The starting design is a 123-residue nanobody aimed at a Rap1a immunity protein domain-containing protein from Leisingera sp. ANG-M7. It sits against a mostly helical surface, touching it with all three binding loops, the CDRs.

The target, possibly one domain of the full protein: MIAAALITACSSAAHANNLTGNDLHRMCNQHEGSDLLNSACAFWVIGAWEGMKWGAASVLFVANEGGSAAQINQDVNLILGTCAPESATWEQQTDVFAKYLADHPETRHDSARSLLLASGREAFPCGGTN

The starting nanobody: QVQLVESGGGLVQAGGSLRLSCAASGSISSLNAMGWYRQAPGKERELVAAITNVGITRYADSVKGRFTISRDNAKNTVYLQMNSLKPEDTAVYYCNFERLVLAGGRFYDEEYWGKGTPVTVSS

Modelled complex:
């Protein structure tokens, strides 16, 4: 008689895990006034930057046998290749990423995290050598 | 917030031993170091020994070979085994906890101190 109860929520929606530049472009630039999409953009940018910084700091902490916050900040910036000013807000850095996505449509199929790094390196280079 | 509770100080004869303990409580799941500083009367506070949450140690030259710092991460407790004590080791010994905090895209040092435990080494 009735046995349709096992058609579980499709896990296809649960595994959309490799966010691309296309996904972030929709959230950051094409949210059409949606507070949820605009918030998802900002929080993703903050979370991605902080995660990458903690990852770098964890390696540096072992390699440097500890280290002060001042040394860690400097070394993290050099490892990530981006040196945003101390006064740059998360809102500003989100805007930098959104602009990068708008300006580079040919790259949007790539990983959103790779494009985030590229955007920071373009906007806030750590000074030239050579 | 981190709270530090020190124990193990006291009076001991030269050549003797003491073991200091310091237990940390509160939110401590970050990159950190724990250790001991000391301040003798009329002198500046100085590092004695420190150990990171990953086991990396540092010692003042004046205590190398005599003092051993160790750490139990499960109990968030640091120990200082002080052997071959000398009158110049007489001081108030302070537990120190320092950690990295990430805020606003930058790392900051956050530092906490114990109340101090006196150690007197008599000749």
């Amino acid at each position: 008689m009735i046995a349709a109860a096992l058609i579980t929520a499709c896990s296809s929606a649960a595994h959309a895990n490799n966010l691309t530049g296309n996904d972030l472009h929709r959230m950051c630039n094409q949210h059409e006034g949606s507070d949820l999409l605009n918030s998802a953009c900002a929080f993703w940018v903050i979370g991605a930057w902080e995660g990458m910084k903690w990852g770098a700091a964890s390696v540096l902490f072992v390699a440097n046998e500890g280290g002060s916050a001042a040394q860690i900040n400097q070394d993290v910036n050099l490892i990530l290749g981006t040196c945003a000013p101390e006064s740059a807000t998360w809102e500003q850095q989100t805007d930098v990423f959104a602009k990068y996505l708008a300006d580079h449509p040919e790259t949007r199929h790539d990983s959103a995290r790779s494009l985030l790094l590229a955007s920071g390196r373009e906007a806030f280079p750590c000074g030239g050598t050579n | 917030q981190v709270q530090l509770v020190e124990s193990g100080g006291g009076l001991v004869q030269a050549g003797g031993s003491l073991r200091l303990s310091c237990a940390a409580s509160g939110s401590i799941s970050s990159l950190n170091a724990m250790g001991w500083y000391r301040q003798a009367p009329g002198k500046e506070r100085e590092l004695v020994a420190a150990i990171t949450n990953v086991g990396i140690t540092r010692y003042a030259d004046s205590v190398k070979g005599r003092f051993t710092i160790s750490r139990d991460n499960a109990k968030n407790t640091v120990y200082l085994q002080m052997n071959s004590l000398k009158p110049e080791d007489t001081a108030v010994y302070y537990c120190n906890f320092e950690r990295l905090v990430l805020a606003g895209g930058r790392f900051y040092d956050e530092e906490y101190w114990g109340k101090g435990t006196p150690v007197t080494v008599s000749s």

Numbering runs sequentially along each chain, with no antibody scheme. In CDR1, Leu31 lies against the target's Trp54, Ala57, Ser58 and Phe61. In CDR2, Thr52 meets target Phe61 and Ile56 meets target Glu65. CDR3 supplies the remaining contacts through Leu100, Leu102, Gly105, Arg106, Phe107 and Asp109.

All structures and binding effects here come from a prediction model, not from laboratory tests. Each round makes changes to the working design, the best nanobody so far, and is judged against it.

## Round 1: positions 30 and 56

With Ser30 to Gly and Ile56 to Val, the predicted grip on the target is about as tight as before. Position 30, in CDR1, makes no lasting contact either way, and the shorter Val56 still reaches the target's Glu65. Neither change is kept.

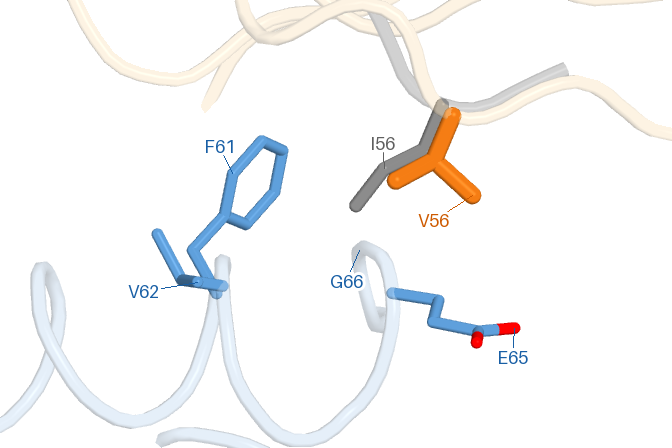
Ile56 to Val near target Phe61, Val62 and Glu65, with the old side chain gray, the new one orange and the target's residues blue. Dashes in these pictures mark polar contacts in a single prediction; the text counts only contacts that most of the models share.

## Round 2: positions 31 and 107

For Leu31 to Asp and Phe107 to Tyr, the model predicts impaired binding. It cannot place the variant reliably, so only the old contacts guide us. Both original side chains touch the target's Trp54 and Ala57, and Phe107 also meets its Lys53, Ile72 and Asn73. Burying a charge or an extra hydroxyl on this largely nonpolar patch could be costly. Both changes are dropped.

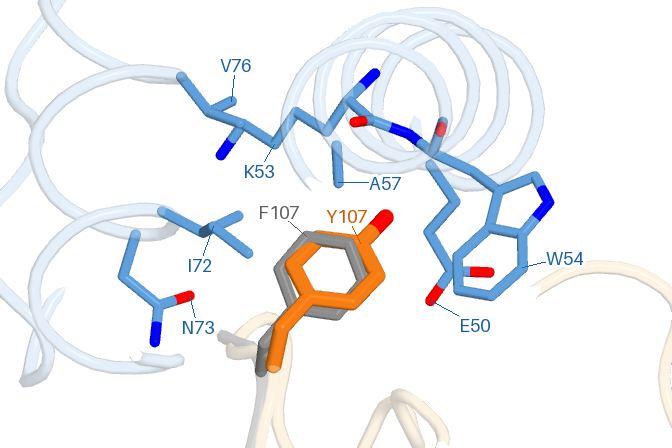
Phe107 to Tyr, with target Lys53, Trp54, Ala57, Ile72 and Asn73.

## Round 3: positions 100 and 109

There is reason to expect that Leu100 to Ile with Asp109 to Leu weakens binding. Again, no trustworthy pose emerges. Leu100 nestles against the target's Phe61, Ala69 and Ile72, where isoleucine's earlier branch may fit less well. Asp109 hydrogen-bonds to the backbone of target Ala69, which a leucine side chain cannot do. The working design stays.

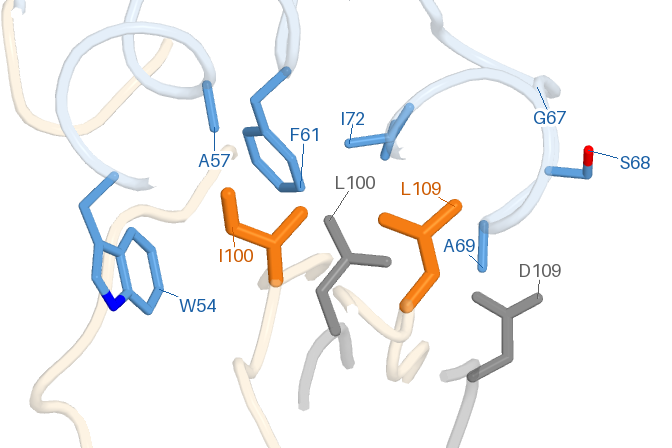
Leu100 to Ile and Asp109 to Leu, with target Phe61, Ala69 and Ile72.

## Round 4: positions 102 and 108

Leu102 to Ile and Tyr108 to Ser give a looser predicted grip. The variant's placement is uncertain. Leu102 rests on the target's Glu50 and Trp54, while Tyr108 only grazes its Ala69. Reshaping the leucine may spoil that fit, or the tyrosine may support the loop itself. Neither change survives.

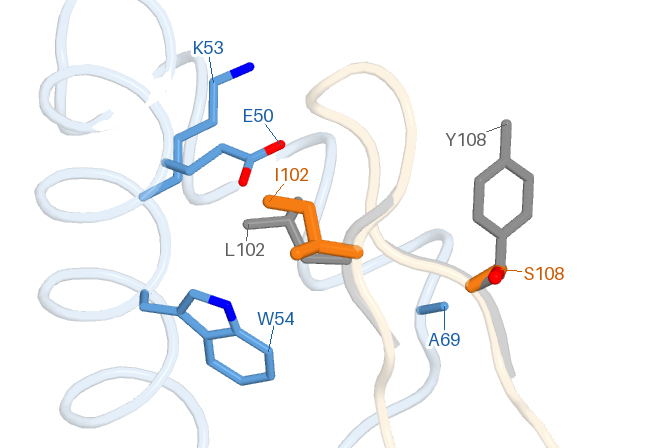
Leu102 to Ile and Tyr108 to Ser, with target Glu50, Trp54 and Ala69.

## Round 5: positions 54 and 58

The model's forecast for Val54 to Phe and Arg58 to Lys is improved binding. In CDR2, Val54 only brushes the target's Val62, whereas Phe54 lies against both Val62 and Phe61. Position 58 has no lasting contact before or after. A larger ring covering exposed hydrophobic surface is the likelier explanation, though it is not tested alone. Both changes enter the working design.

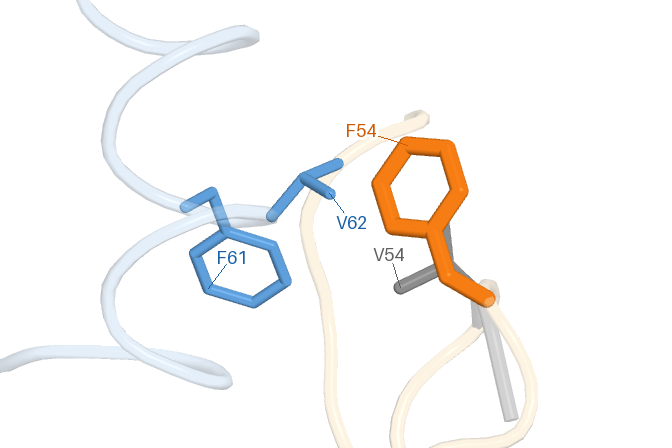
Val54 to Phe, with target Phe61 and Val62.

## Round 6: positions 31 and 109

Leu31 to Ala with Asp109 to Asn is expected to bind more weakly. The model finds no dependable pose. Alanine removes most of the side chain that spans the target's helix from Trp54 to Phe61. Asparagine keeps aspartate's shape but loses the charge that may strengthen its bond to target Ala69. Both are discarded.

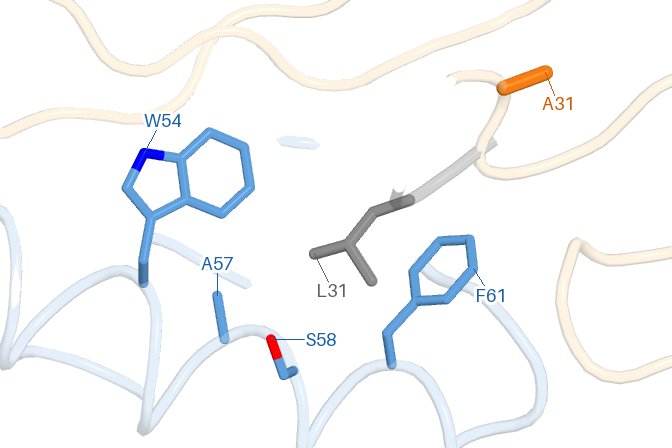
Leu31 to Ala, with the variant laid onto the earlier pose beside target Trp54, Ala57, Ser58 and Phe61.

## Round 7: positions 33 and 106

Ala33 to Ser and Arg106 to Tyr tighten the predicted grip. Ser33, in CDR1, gains a faint contact with the target's Phe61. Tyr106 lies against target Asn73 and Glu86, as the arginine did, but gives up the salt bridge to Glu86. The binder's Tyr108 now touches and hydrogen-bonds to that glutamate, and Leu100 reaches target Trp54. These gains may outweigh the lost charge pair. Both changes are carried forward.

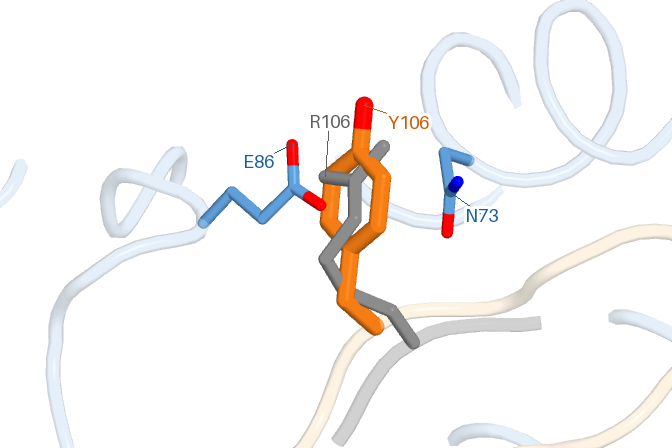
Arg106 to Tyr, with target Asn73 and Glu86.

## Round 8: positions 58 and 109

For Lys58 to Thr and Asp109 to Pro, the computed result is impaired binding. By now Lys58 skims the target's Glu65, and Asp109 touches its Ser68 as well as Ala69. Thr58 loses its contact. Pro109 still meets Ala69, but without the hydrogen bond or the Ser68 contact, and Leu100 slips off target Trp54. Proline's rigid, nonpolar ring plausibly unsettles CDR3. The pair is set aside.

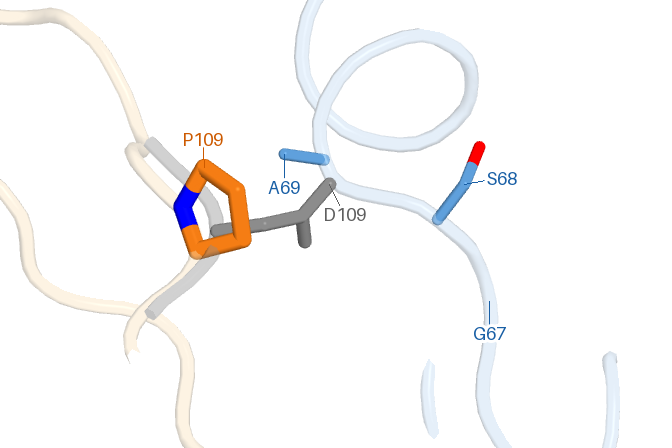
Asp109 to Pro, with target Gly67, Ser68 and Ala69.

## Round 9: positions 53 and 109

We can expect Asn53 to His with Asp109 to Ala to weaken binding. In CDR2, His53 makes fuller contact with the target's Phe61 than the asparagine did. Ala109, however, loses the hydrogen bond and only just reaches target Ala69. That loss may exceed anything the histidine adds. The working design is unchanged.

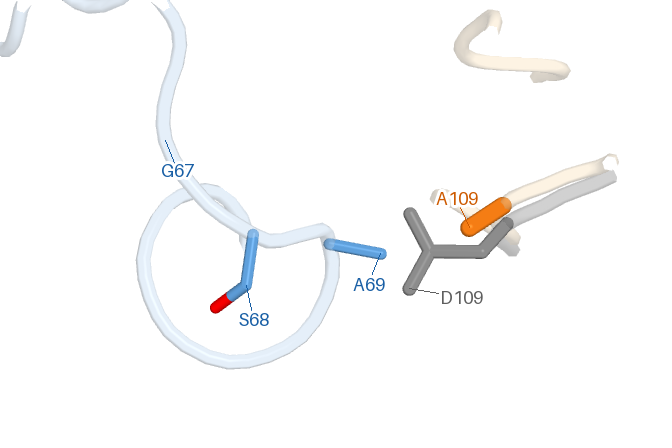
Asp109 to Ala, with target Gly67, Ser68 and Ala69.

## Round 10: positions 102 and 109

With Leu102 to Arg and Asp109 to Glu, the predicted grip is far looser. No credible pose remains to inspect. Arginine might seem a natural partner for the target's Glu50, but it replaces a compact hydrophobic contact with target Trp54 and brings positive charge near target Lys53. Glutamate, meanwhile, lengthens the side chain facing target Ala69. Neither is kept.

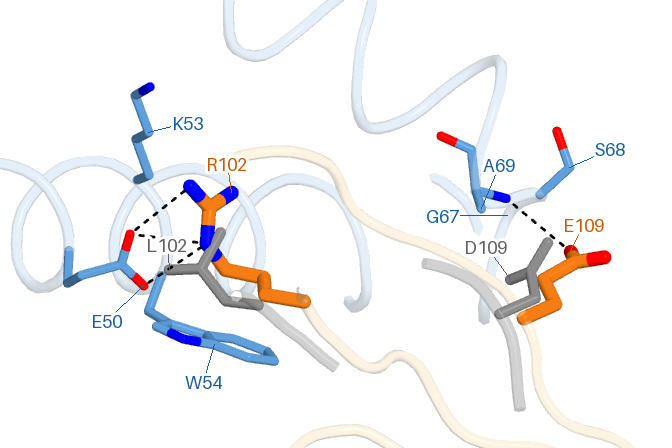
Leu102 to Arg and Asp109 to Glu, with target Glu50, Lys53, Trp54 and Ala69.

## Round 11: positions 107 and 108

The model predicts impaired binding for Phe107 to Asp and Tyr108 to Asp. Neither aspartate holds onto the target, so Phe107's broad contacts, its backbone hydrogen bond to target Asn73 and Tyr108's bond to target Glu86 all vanish. The nanobody shifts: its Leu31 and Phe54 leave target Phe61, while its Ser33 and Ala50 settle there. Small acids seem poor substitutes for rings facing hydrophobic surface and a glutamate. Both changes are rejected.

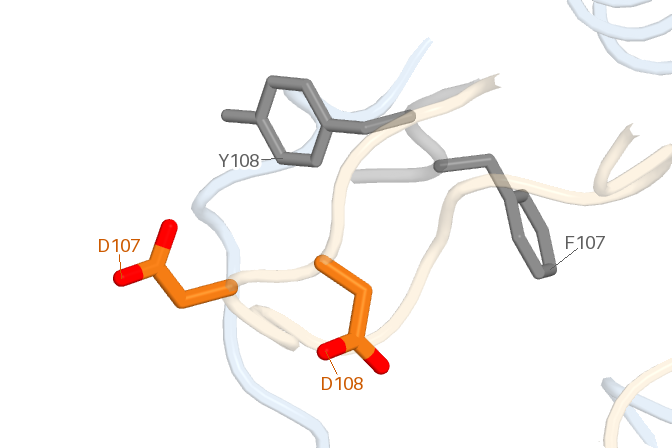
Phe107 to Asp and Tyr108 to Asp, with the old binder laid onto the new pose and no target residue close enough to draw.

## Round 12: positions 102 and 109

There is reason to expect weaker binding from Leu102 to Asn with Asp109 to Glu. Asn102 keeps the target's Trp54 but loses its Glu50. Glu109 preserves the aspartate's contacts, hydrogen bond included, so suspicion falls on the polar replacement for leucine. Round 10 shares Glu109, which suggests that arginine suits position 102 even less than asparagine. The working design stands.

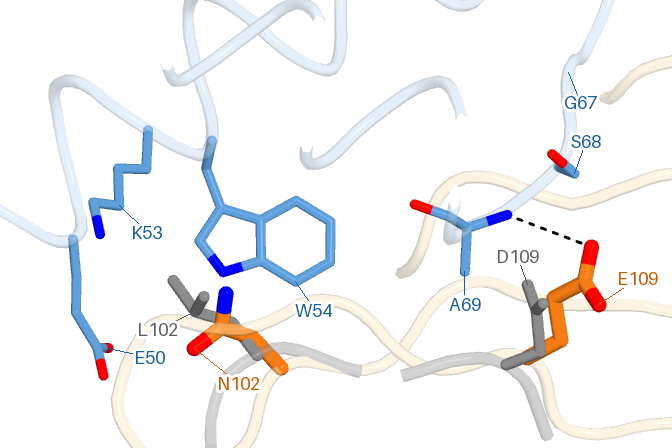
Leu102 to Asn and Asp109 to Glu, with target Glu50, Trp54, Ser68 and Ala69.

## Round 13: positions 30 and 98

Ser30 to Gly and Glu98 to His produce a tighter modelled grip. Position 30 stays clear of the target. In CDR3, His98 just reaches target Gly67, where the glutamate had no lasting contact. So light a touch hardly explains the gain, although removing a negative charge near target Glu65 might help. Both changes join the working design.

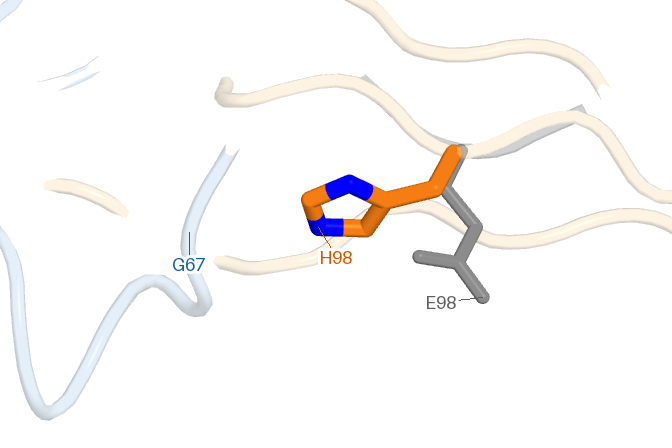
Glu98 to His, with target Gly67.

## Round 14: positions 56 and 57

For Ile56 to Val and Thr57 to Pro, the prediction is improved binding. Ile56 now touches the target's Val62 and Glu65, and Val56 retains only Glu65. Position 57 brushes that glutamate before and after. The contacts offer no explanation, but proline may stiffen CDR2 in a useful shape. Both changes are kept.

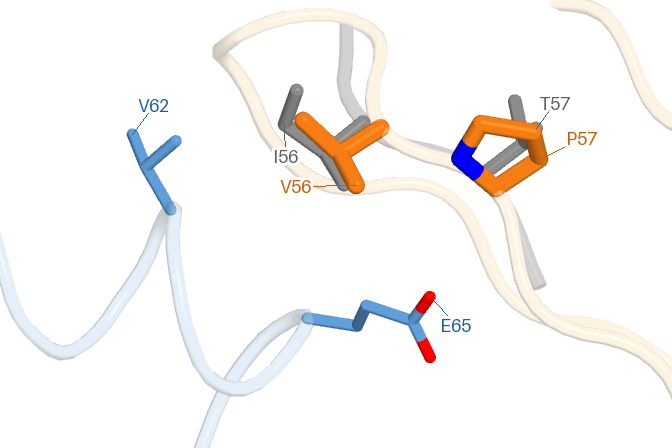
Ile56 to Val and Thr57 to Pro, with target Val62 and Glu65.

## Round 15: positions 104 and 109

Gly104 to Thr with Asp109 to Ser is expected to weaken binding. Gly104 skims the target's Glu50 and Trp90, while Thr104 skims its Glu86, Ala88 and Trp90. Ser109 loses the hydrogen bond and hardly reaches target Ala69, which Phe107 also leaves. Serine may be too short, or the loop may need glycine's flexibility. Neither change is adopted.

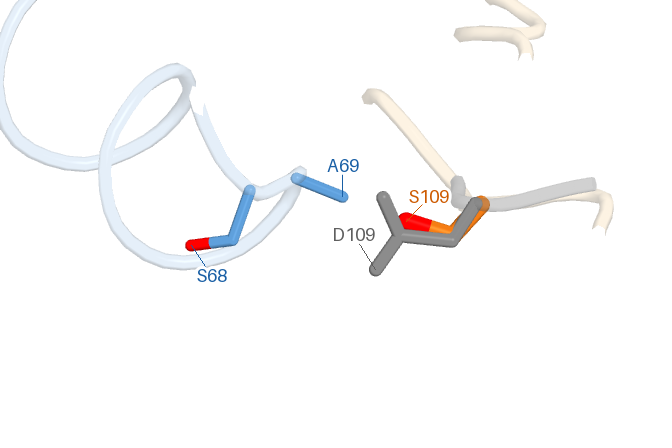
Asp109 to Ser, with target Ser68 and Ala69.

## The final design

The best design overall comes from round 14: QVQLVESGGGLVQAGGSLRLSCAASGSISGLNSMGWYRQAPGKERELVAAITNFGVPKYADSVKGRFTISRDNAKNTVYLQMNSLKPEDTAVYYCNFHRLVLAGGYFYDEEYWGKGTPVTVSS

It carries Ser30 to Gly, Ala33 to Ser, Val54 to Phe, Ile56 to Val, Thr57 to Pro, Arg58 to Lys, Glu98 to His and Arg106 to Tyr. Its predicted binding is far better than the starting design's, and the model is confident in its interface.

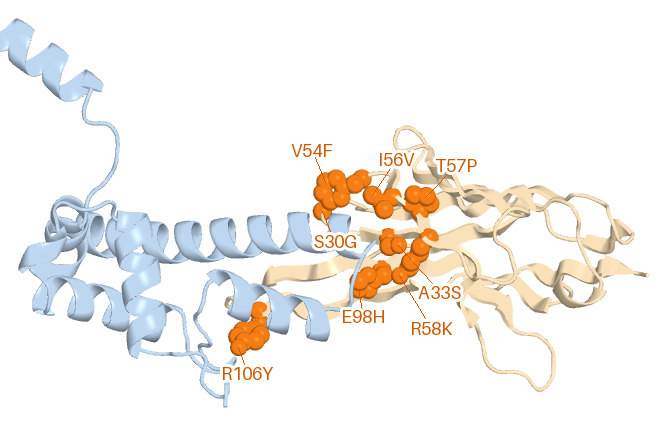
The whole final complex, with the target pale blue, the binder pale orange and the side chains that differ from the start as orange spheres.

## What this target wants

Because the changes come in pairs, preferences at single positions are inferences. The predictions favor hydrophobic coverage of the target's Trp54, Ala57, Phe61, Val62 and Ile72, supplied by the binder's Leu31, Phe54, Leu100, Leu102 and Phe107. Around that core, they favor tyrosines at binder positions 106 and 108 facing target Glu86, and backbone hydrogen bonds from Gly105 and Phe107 to target Lys53 and Asn73. Binder Thr52, Val56 and Lys58 flank target Glu65.

At binder position 109, they favor an acid that can hydrogen-bond to the backbone of target Ala69. Aspartate is the safest choice, since every variant replacing it is predicted to bind less well, even one in which glutamate keeps the bond.

The predictions argue against shrinking the core side chains or making them polar or charged. Even mild swaps there, such as leucine to isoleucine or phenylalanine to tyrosine, appear only in variants with weaker predicted binding. The modelled gains come from leaving the existing core intact and building around its edges.